The starting design was a nanobody modelled against a DUF664 domain-containing protein from Kribbella, resting on a surface made largely of loops with some helix alongside. All structures and effects on binding described here came from computation, not experiment.

The target sequence, possibly one domain of the protein, was: MELTGSDFDRIRREHLRGVRRHDFALLWLAAEQRADALKARRREDSYLAGVVSTCRWIANAGVTFDEPIDGRHGESARSPIGCRSSSAIEELIESEASEAERLSARGWDPPGMPGYVAGVTATFAWTWRRSHRPPIEVSGLLAG

The nanobody, numbered sequentially and not by an antibody scheme, was: EVQLVESGGGLVQAGGSLRLSCVASGINANLYFMAWYRQPPGNERDWVATIPNEYIASADSVKGRFTVSRDNAKNTLYLQMNSLEPEDTATYYCWDHFPGIWGQGTLVTVSS

The predicted pose of the binder on its target:
Amino acid sequence: MELTGSDFDRIRREHLRGVRRHDFALLWLAAEQRADALKARRREDSYLAGVVSTCRWIANAGVTFDEPIDGRHGESARSPIGCRSSSAIEELIESEASEAERLSARGWDPPGMPGYVAGVTATFAWTWRRSHRPPIEVSGLLAG
Amino acid sequence: EVQLVESGGGLVQAGGSLRLSCVASGINANLYFMAWYRQPPGNERDWVATIPNEYIASADSVKGRFTVSRDNAKNTLYLQMNSLEPEDTATYYCWDHFPGIWGQGTLVTVSS
């Protein structure tokens, strides 16, 4: 997914706790670029998918489908655990983060996607739970 | 009470195609985090494909041949199966994580 300046401008400070909008944008861009590189090589990383899905929803991004779904070429990003079509807001972010943590504690992932919930949980831990560790290593992000 | 009903199974020659349907009904019907499984004769159920959000994950044995899609207006999940092989012979089930239920299954037989 190619990110535009408009995508970055739409990142809301209210959706982040202890993470600057700039640092979130660096993570999101890096995650999207790695996902695109893997897709080009026909490889998958379900942990990274969890990171990307969470970033897209926090940012209220539009998602373009490779093939039309319901005759549409895209939709607004859905929440990473509950798959809600509602835009991210503080109350829903808290609810999604809590559910991700609960599923992670049980070791549950969607079938065929090992590590997906861990990716979601790690992203919320950084963006919403004030963890100092980003979900993936990114040049220019500080550990702390 | 969510209910899942599969259809579209049948007899097809190797190299052929079929499209399976899974109609979900009930007040909690939701086409996300659903999966397709299959059970070959005399074997256990094997995972085929999953659709969480915009991502699609599928088993290595079906990658490039099977495509999953959905039609939310009809509450229907699809499995498009192309380049079918005799090893694809199985009863195909859809599964809904919430509330953790299975459909009745639809039989696919691929002849040589």

In CDR1, Tyr32 hydrogen-bonded to target Arg78, and Phe33 lay against target Ile81, Cys83, Pro110 and Tyr116. In CDR2, Glu54 formed a salt bridge with target Arg56, and Tyr55 covered a helical patch. Binder Trp47, Thr50 and Trp95 gathered around target Pro111, while His97 in CDR3 met target Trp108. Each candidate was compared with its parent, the best design up to that point.

The first candidate carried Tyr55Asp, and its predicted affinity was much lower. The tyrosine had covered target Ala49, Val52 and Ser53, whereas the variant could not be placed reliably. A short, charged side chain probably suited this mostly nonpolar patch poorly.

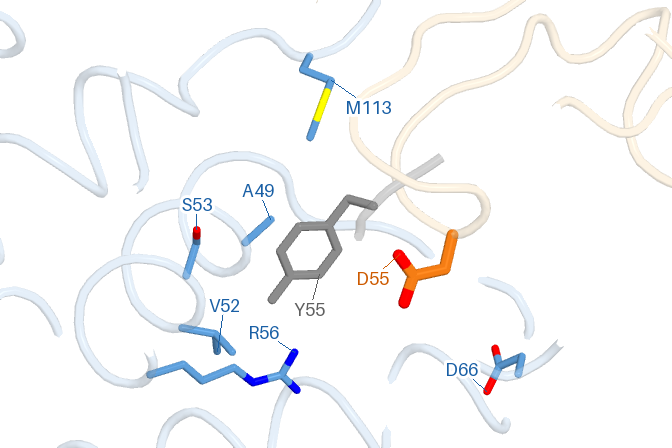
Tyr55Asp is overlaid on the parent's pose near target Ala49, Val52 and Ser53, with the old side chain gray, the new one orange and target residues blue. Each close-up shows one of several predicted models, with close polar atoms joined by dashes; the description keeps to bonds found in a majority of the models.

Thr50Tyr made predicted binding far weaker. Threonine had touched target Pro111 and hydrogen-bonded to its backbone. No dependable pose emerged with tyrosine, suggesting that the ring was too large for the space and could not reproduce the bond.

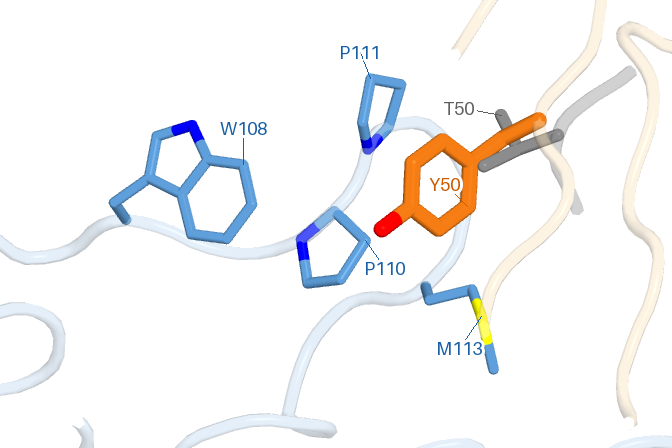
Thr50Tyr is shown beside target Pro110 and Pro111.

With Tyr55Met, predicted binding was essentially unchanged. Methionine kept the contacts with target Ala49 and Val52, though not Ser53, so nonpolar bulk seemed able to stand in for the ring. The parent was retained.

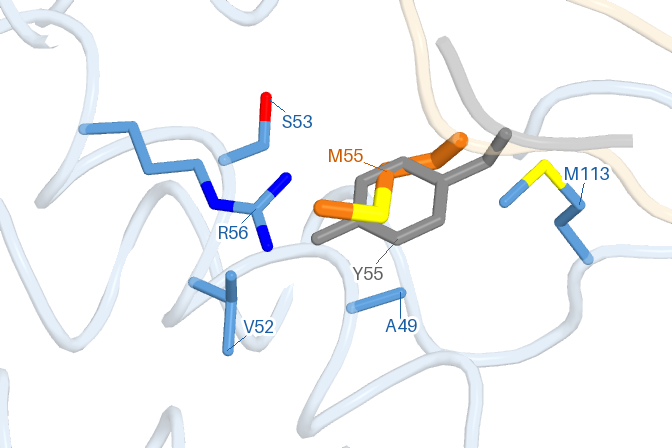
Tyr55Met is shown with target Ala49, Val52 and Ser53.

Phe33Leu was expected to hurt binding. The phenyl ring had reached target Ile81, Cys83, Pro110 and Tyr116, and with leucine the pose became uncertain. In this parent, the smaller side chain may have left too much space unfilled.

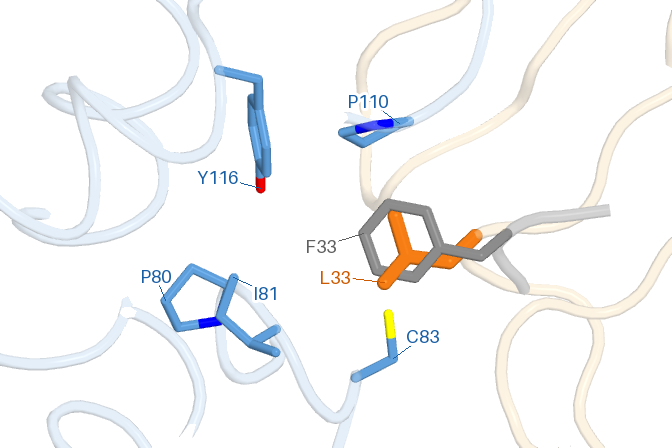
Phe33Leu is shown among target Ile81, Cys83, Pro110 and Tyr116.

Combining Tyr32Leu, Glu54Arg and Tyr55Gly sharply reduced predicted binding. The substitutions removed the hydrogen-bonding group that met target Arg78, put a positive charge where target Arg56 had found a salt-bridge partner, and stripped the cover from Ala49 and Val52. Any of these could have contributed, and the complex was too uncertain to say more.

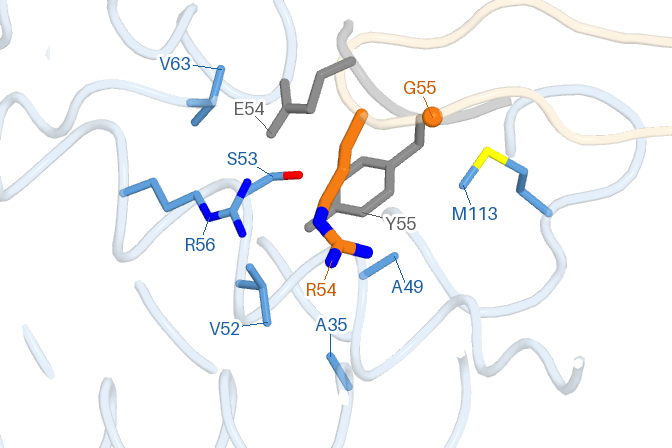
Glu54Arg and Tyr55Gly are shown near target Val52, Arg56 and Val63.

Predicted affinity was much lower with Asn53Asp. Asparagine had only brushed the target around Arg78, Cys83 and Tyr116, yet its acidic counterpart yielded no trustworthy pose. Those faint contacts did not explain the loss, although partly burying a charge may have been costly even near an arginine.

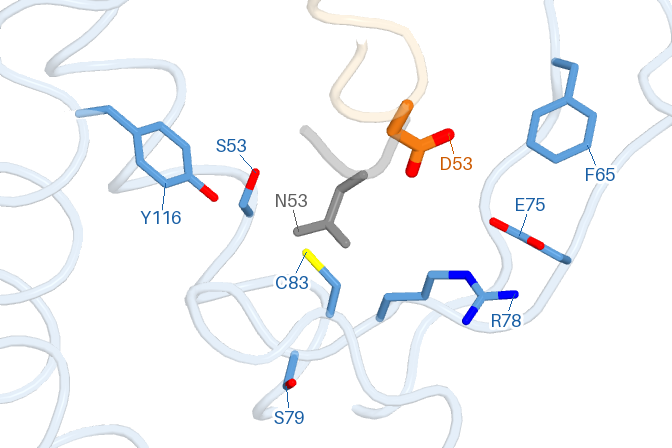
Asn53Asp is shown near target Arg78, Cys83 and Tyr116.

The next candidate joined Asn53Leu, Tyr55Trp and Gly100Asp, and predicted binding was stronger. Leu53 settled against target Arg78 and Cys83. Trp55 kept Ala49 and Val52, hydrogen-bonded to Ser53 and reached Met113, which binder Ala57 no longer held. Position 100 had no consistent contact before or after. This result alone could not apportion the gain, and all three substitutions passed into the new parent.

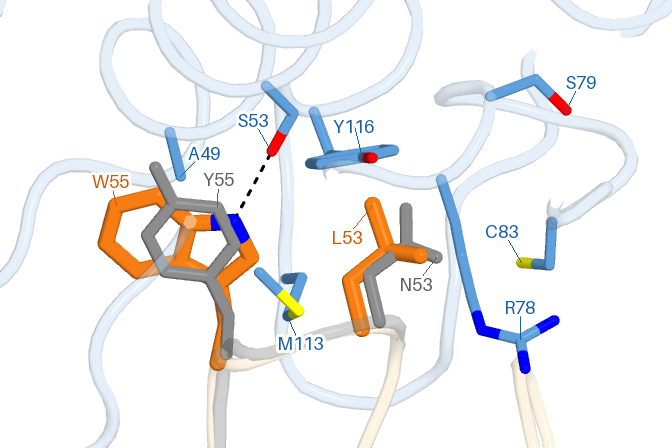
Tyr55Trp and Asn53Leu are shown with target Ala49, Ser53, Arg78, Cys83 and Met113.

The reversion Trp55Tyr lowered predicted affinity. Tyrosine retained only target Ala49, giving up Val52, Met113 and the hydrogen bond to Ser53. This isolated a contribution from tryptophan, whose broader ring apparently spanned the helix and the neighbouring loop.

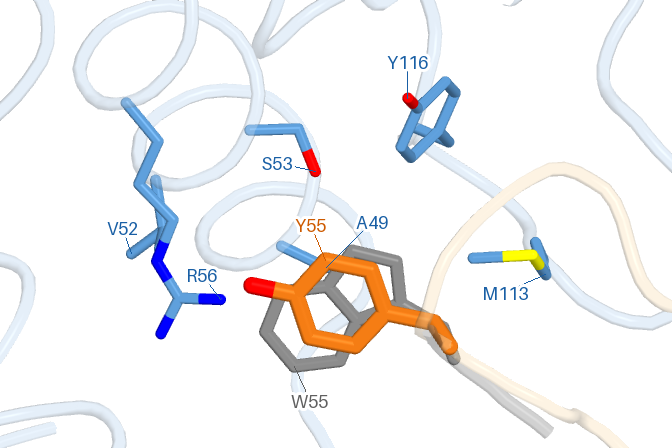
Trp55Tyr is shown with target Ala49, Val52, Ser53 and Met113.

Together, Tyr32Phe, Phe33Tyr and Ile56Trp weakened predicted binding. Lacking a hydroxyl, Phe32 lost target Arg78 and kept only Cys83. Tyr33 touched Ile81 and Trp108 but no longer Cys83, Pro110 or Tyr116. Position 56 merely grazed target Glu44 with either side chain, so the CDR1 changes were the likelier cause.

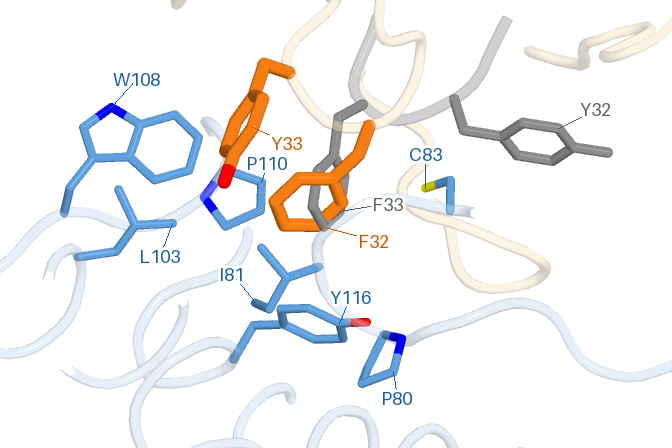
Phe33Tyr and Tyr32Phe are shown near target Ile81, Cys83, Trp108 and Pro110.

His97Tyr left predicted affinity about the same. Tyrosine preserved the contact with target Trp108 and added Leu103, but the extra contact brought no evident benefit, and the substitution was not kept.

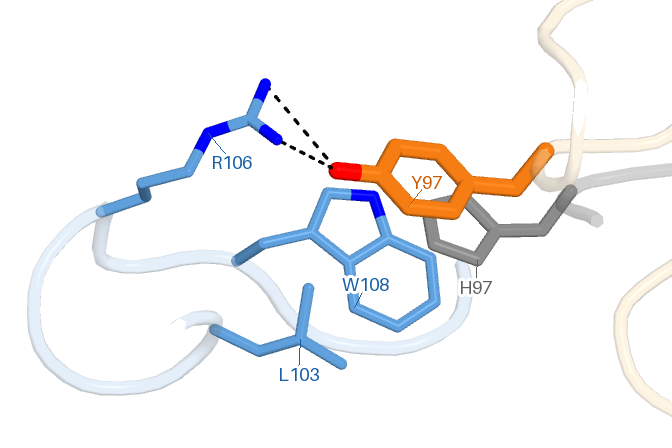
His97Tyr is shown beside target Leu103 and Trp108.

A candidate with Asn30Lys, Thr50Phe and Glu54Ile had far weaker predicted binding. Asn30 had scarcely met target Gly82, but the other substitutions removed the groups that bonded to the Pro111 backbone and to Arg56. Those losses were plausible causes, though they could not be separated and the pose was unresolved.

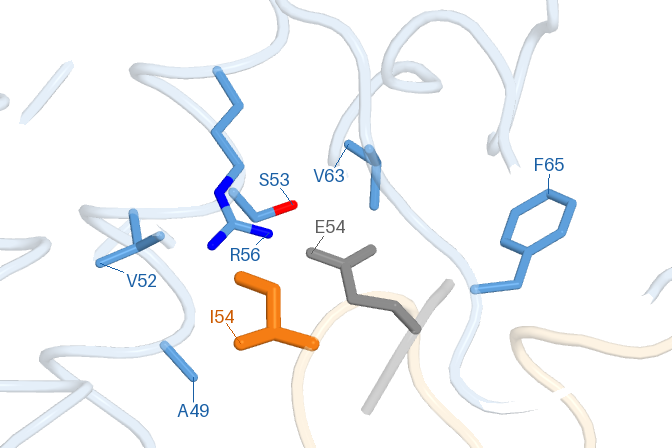
Glu54Ile is shown near target Arg56 and Val63.

His97Arg greatly improved predicted binding and entered the parent. Like histidine, arginine lay against target Trp108, where a cation–π interaction was possible. Elsewhere, binder Phe98 gained target Gly82 and Cys83, and Tyr32 reached Glu75 while losing its hydrogen bond to Arg78. Phe33 let go of Ile81 and Tyr116. The benefit may therefore have come from a wider resettling of the loops.

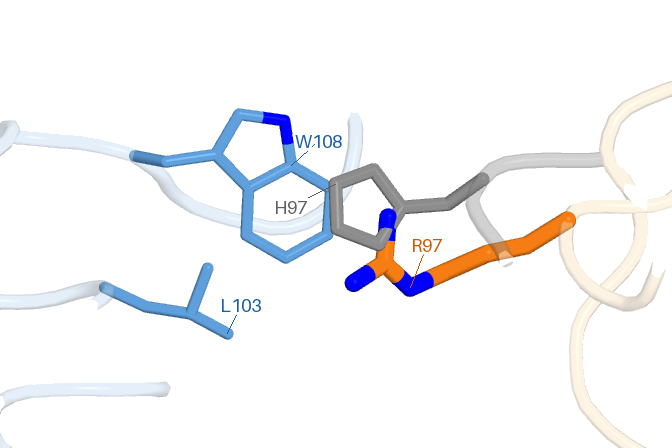
His97Arg is shown beside target Leu103 and Trp108.

Leu53Phe reduced predicted binding. The ring kept target Arg78 and reached Val63, Phe65, Glu75 and Ala77, but left Cys83. Touching more residues was no advantage here, perhaps because leucine fitted the spot beside Cys83 more closely.

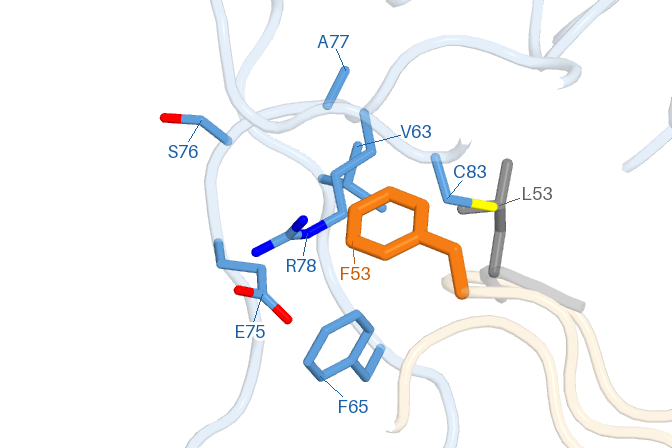
Leu53Phe is shown among target Val63, Phe65, Glu75, Arg78 and Cys83.

Predicted affinity fell steeply when Thr50Trp, Leu53Arg and Arg97Phe were combined. No credible pose replaced the parent's contacts with target Pro111, Arg78, Cys83 and Trp108. Crowding at position 50 would have fitted the earlier aromatic variants there, but placing a positive charge near Arg78 or losing binder Arg97 could also have mattered.

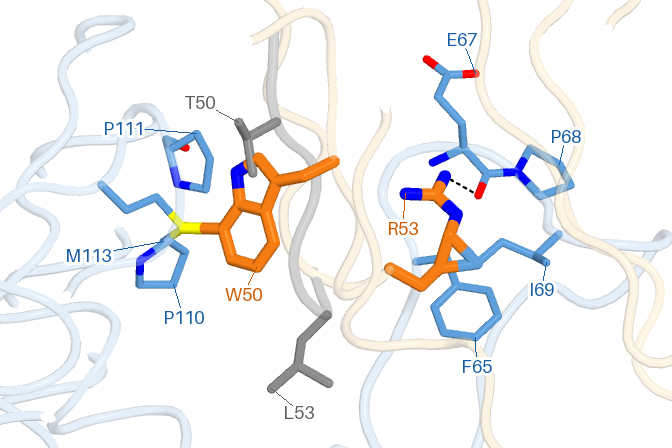
Leu53Arg and Thr50Trp are shown with target Phe65, Pro110, Pro111 and Met113.

Glu54Gly, Trp55Tyr and Ala57Ser were jointly expected to hurt binding badly. Glycine gave up the salt bridge to target Arg56 and the contact with Val63, and Tyr55 again held only Ala49. A new hydrogen bond from Ser57 to the target Gly112 backbone, and a contact between Leu53 and target Pro80, did not compensate. The drop exceeded that of the earlier reversion alone, hinting that the salt bridge mattered.

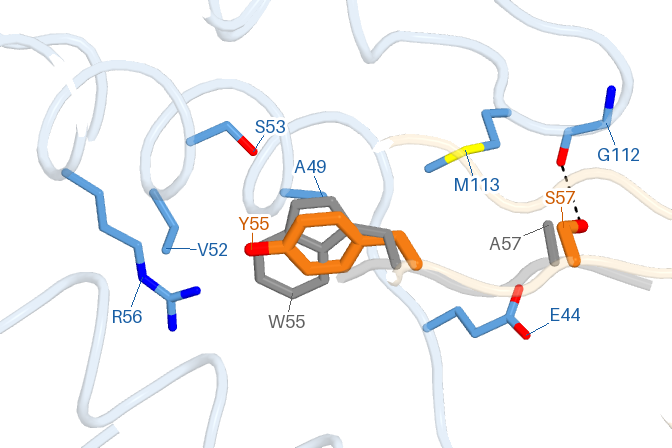
Trp55Tyr and Ala57Ser are shown with target Ala49, Val52, Gly112 and Met113.

With Pro52Leu, predicted affinity was much higher, and this candidate became the parent. Proline had touched only target Met113, while leucine also reached Pro110 and Tyr116, apparently filling a hydrophobic recess. Binder Phe33 gained contact with target Pro111, while Thr50 kept its hydrogen bond there but no longer nestled against the residue.

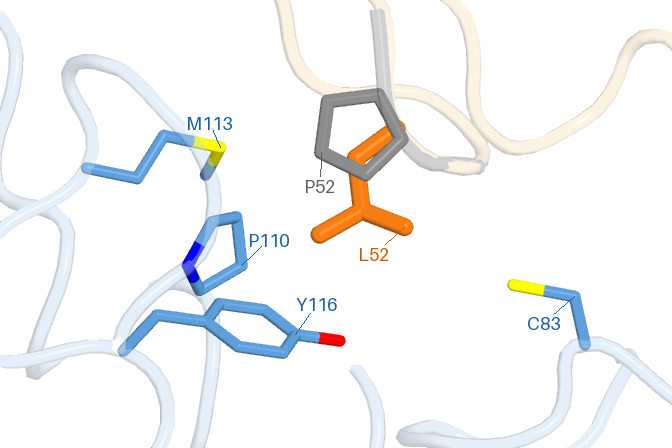
Pro52Leu is shown among target Pro110, Met113 and Tyr116.

Phe33Leu, Leu52Ile and Arg97Lys together made little difference to predicted binding and were not adopted. Leu33 held only target Pro110, but Ile52 kept leucine's partners and added Cys83. Lys97 rested against Trp108, which arginine by then only skimmed. Binder Asn30 gained a hydrogen bond to the Cys83 backbone and Thr50 regained its packing, while Trp55 lost target Met113 and Asn72 lost target Ile69. Gains may have offset losses, which would explain why Leu33 was tolerated in this setting.

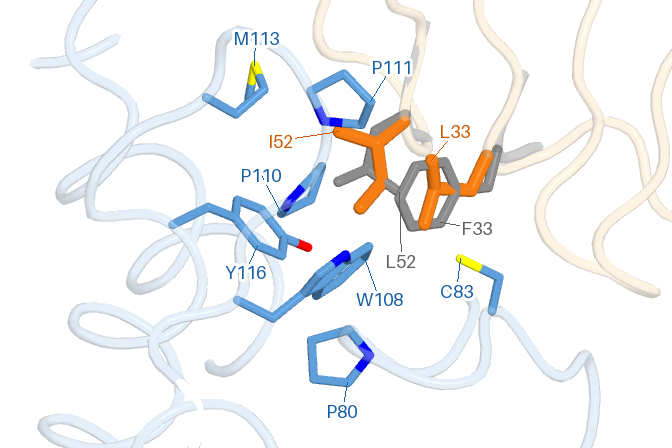
Leu52Ile and Phe33Leu are shown with target Cys83, Pro110, Met113 and Tyr116.

The best design overall carried Pro52Leu, Asn53Leu, Tyr55Trp, His97Arg and Gly100Asp. Its predicted binding was far stronger than that of the starting design, and its interface was modelled with confidence.

Its sequence was: EVQLVESGGGLVQAGGSLRLSCVASGINANLYFMAWYRQPPGNERDWVATILLEWIASADSVKGRFTVSRDNAKNTLYLQMNSLEPEDTATYYCWDRFPDIWGQGTLVTVSS

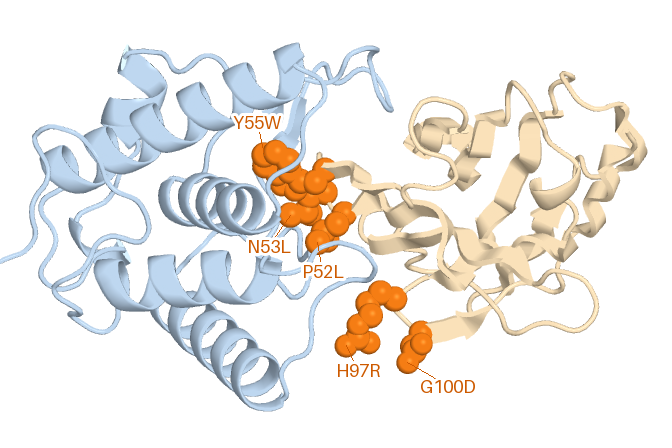
The final complex is shown with the target pale blue, the binder pale orange and the side chains that differ from the start as orange spheres.

For this target, the predictions favored close nonpolar packing supported by well-placed polar bonds. In CDR2 they favored leucine at 52 against target Pro110, Met113 and Tyr116, leucine at 53 against Arg78 and Cys83, and tryptophan at 55 across Ala49, Val52, Ser53 and Met113. Binder Thr50 and Glu54 appeared worth keeping for their bonds to the target's Pro111 backbone and Arg56, although position 54 was never changed alone. Arginine was preferred to histidine at 97, possibly for indirect reasons, while Asp100 had no demonstrated role.

Binder aromatics completed the interface: Tyr32 hydrogen-bonded to target Glu75, Phe33 and Phe98 met target Cys83, and Tyr37, Trp47 and Trp95 surrounded target Pro111. The predictions argued against aromatic bulk at binder position 50, phenylalanine at 53, aspartate at 53 or 55, and shrinking Phe33 without compensating changes.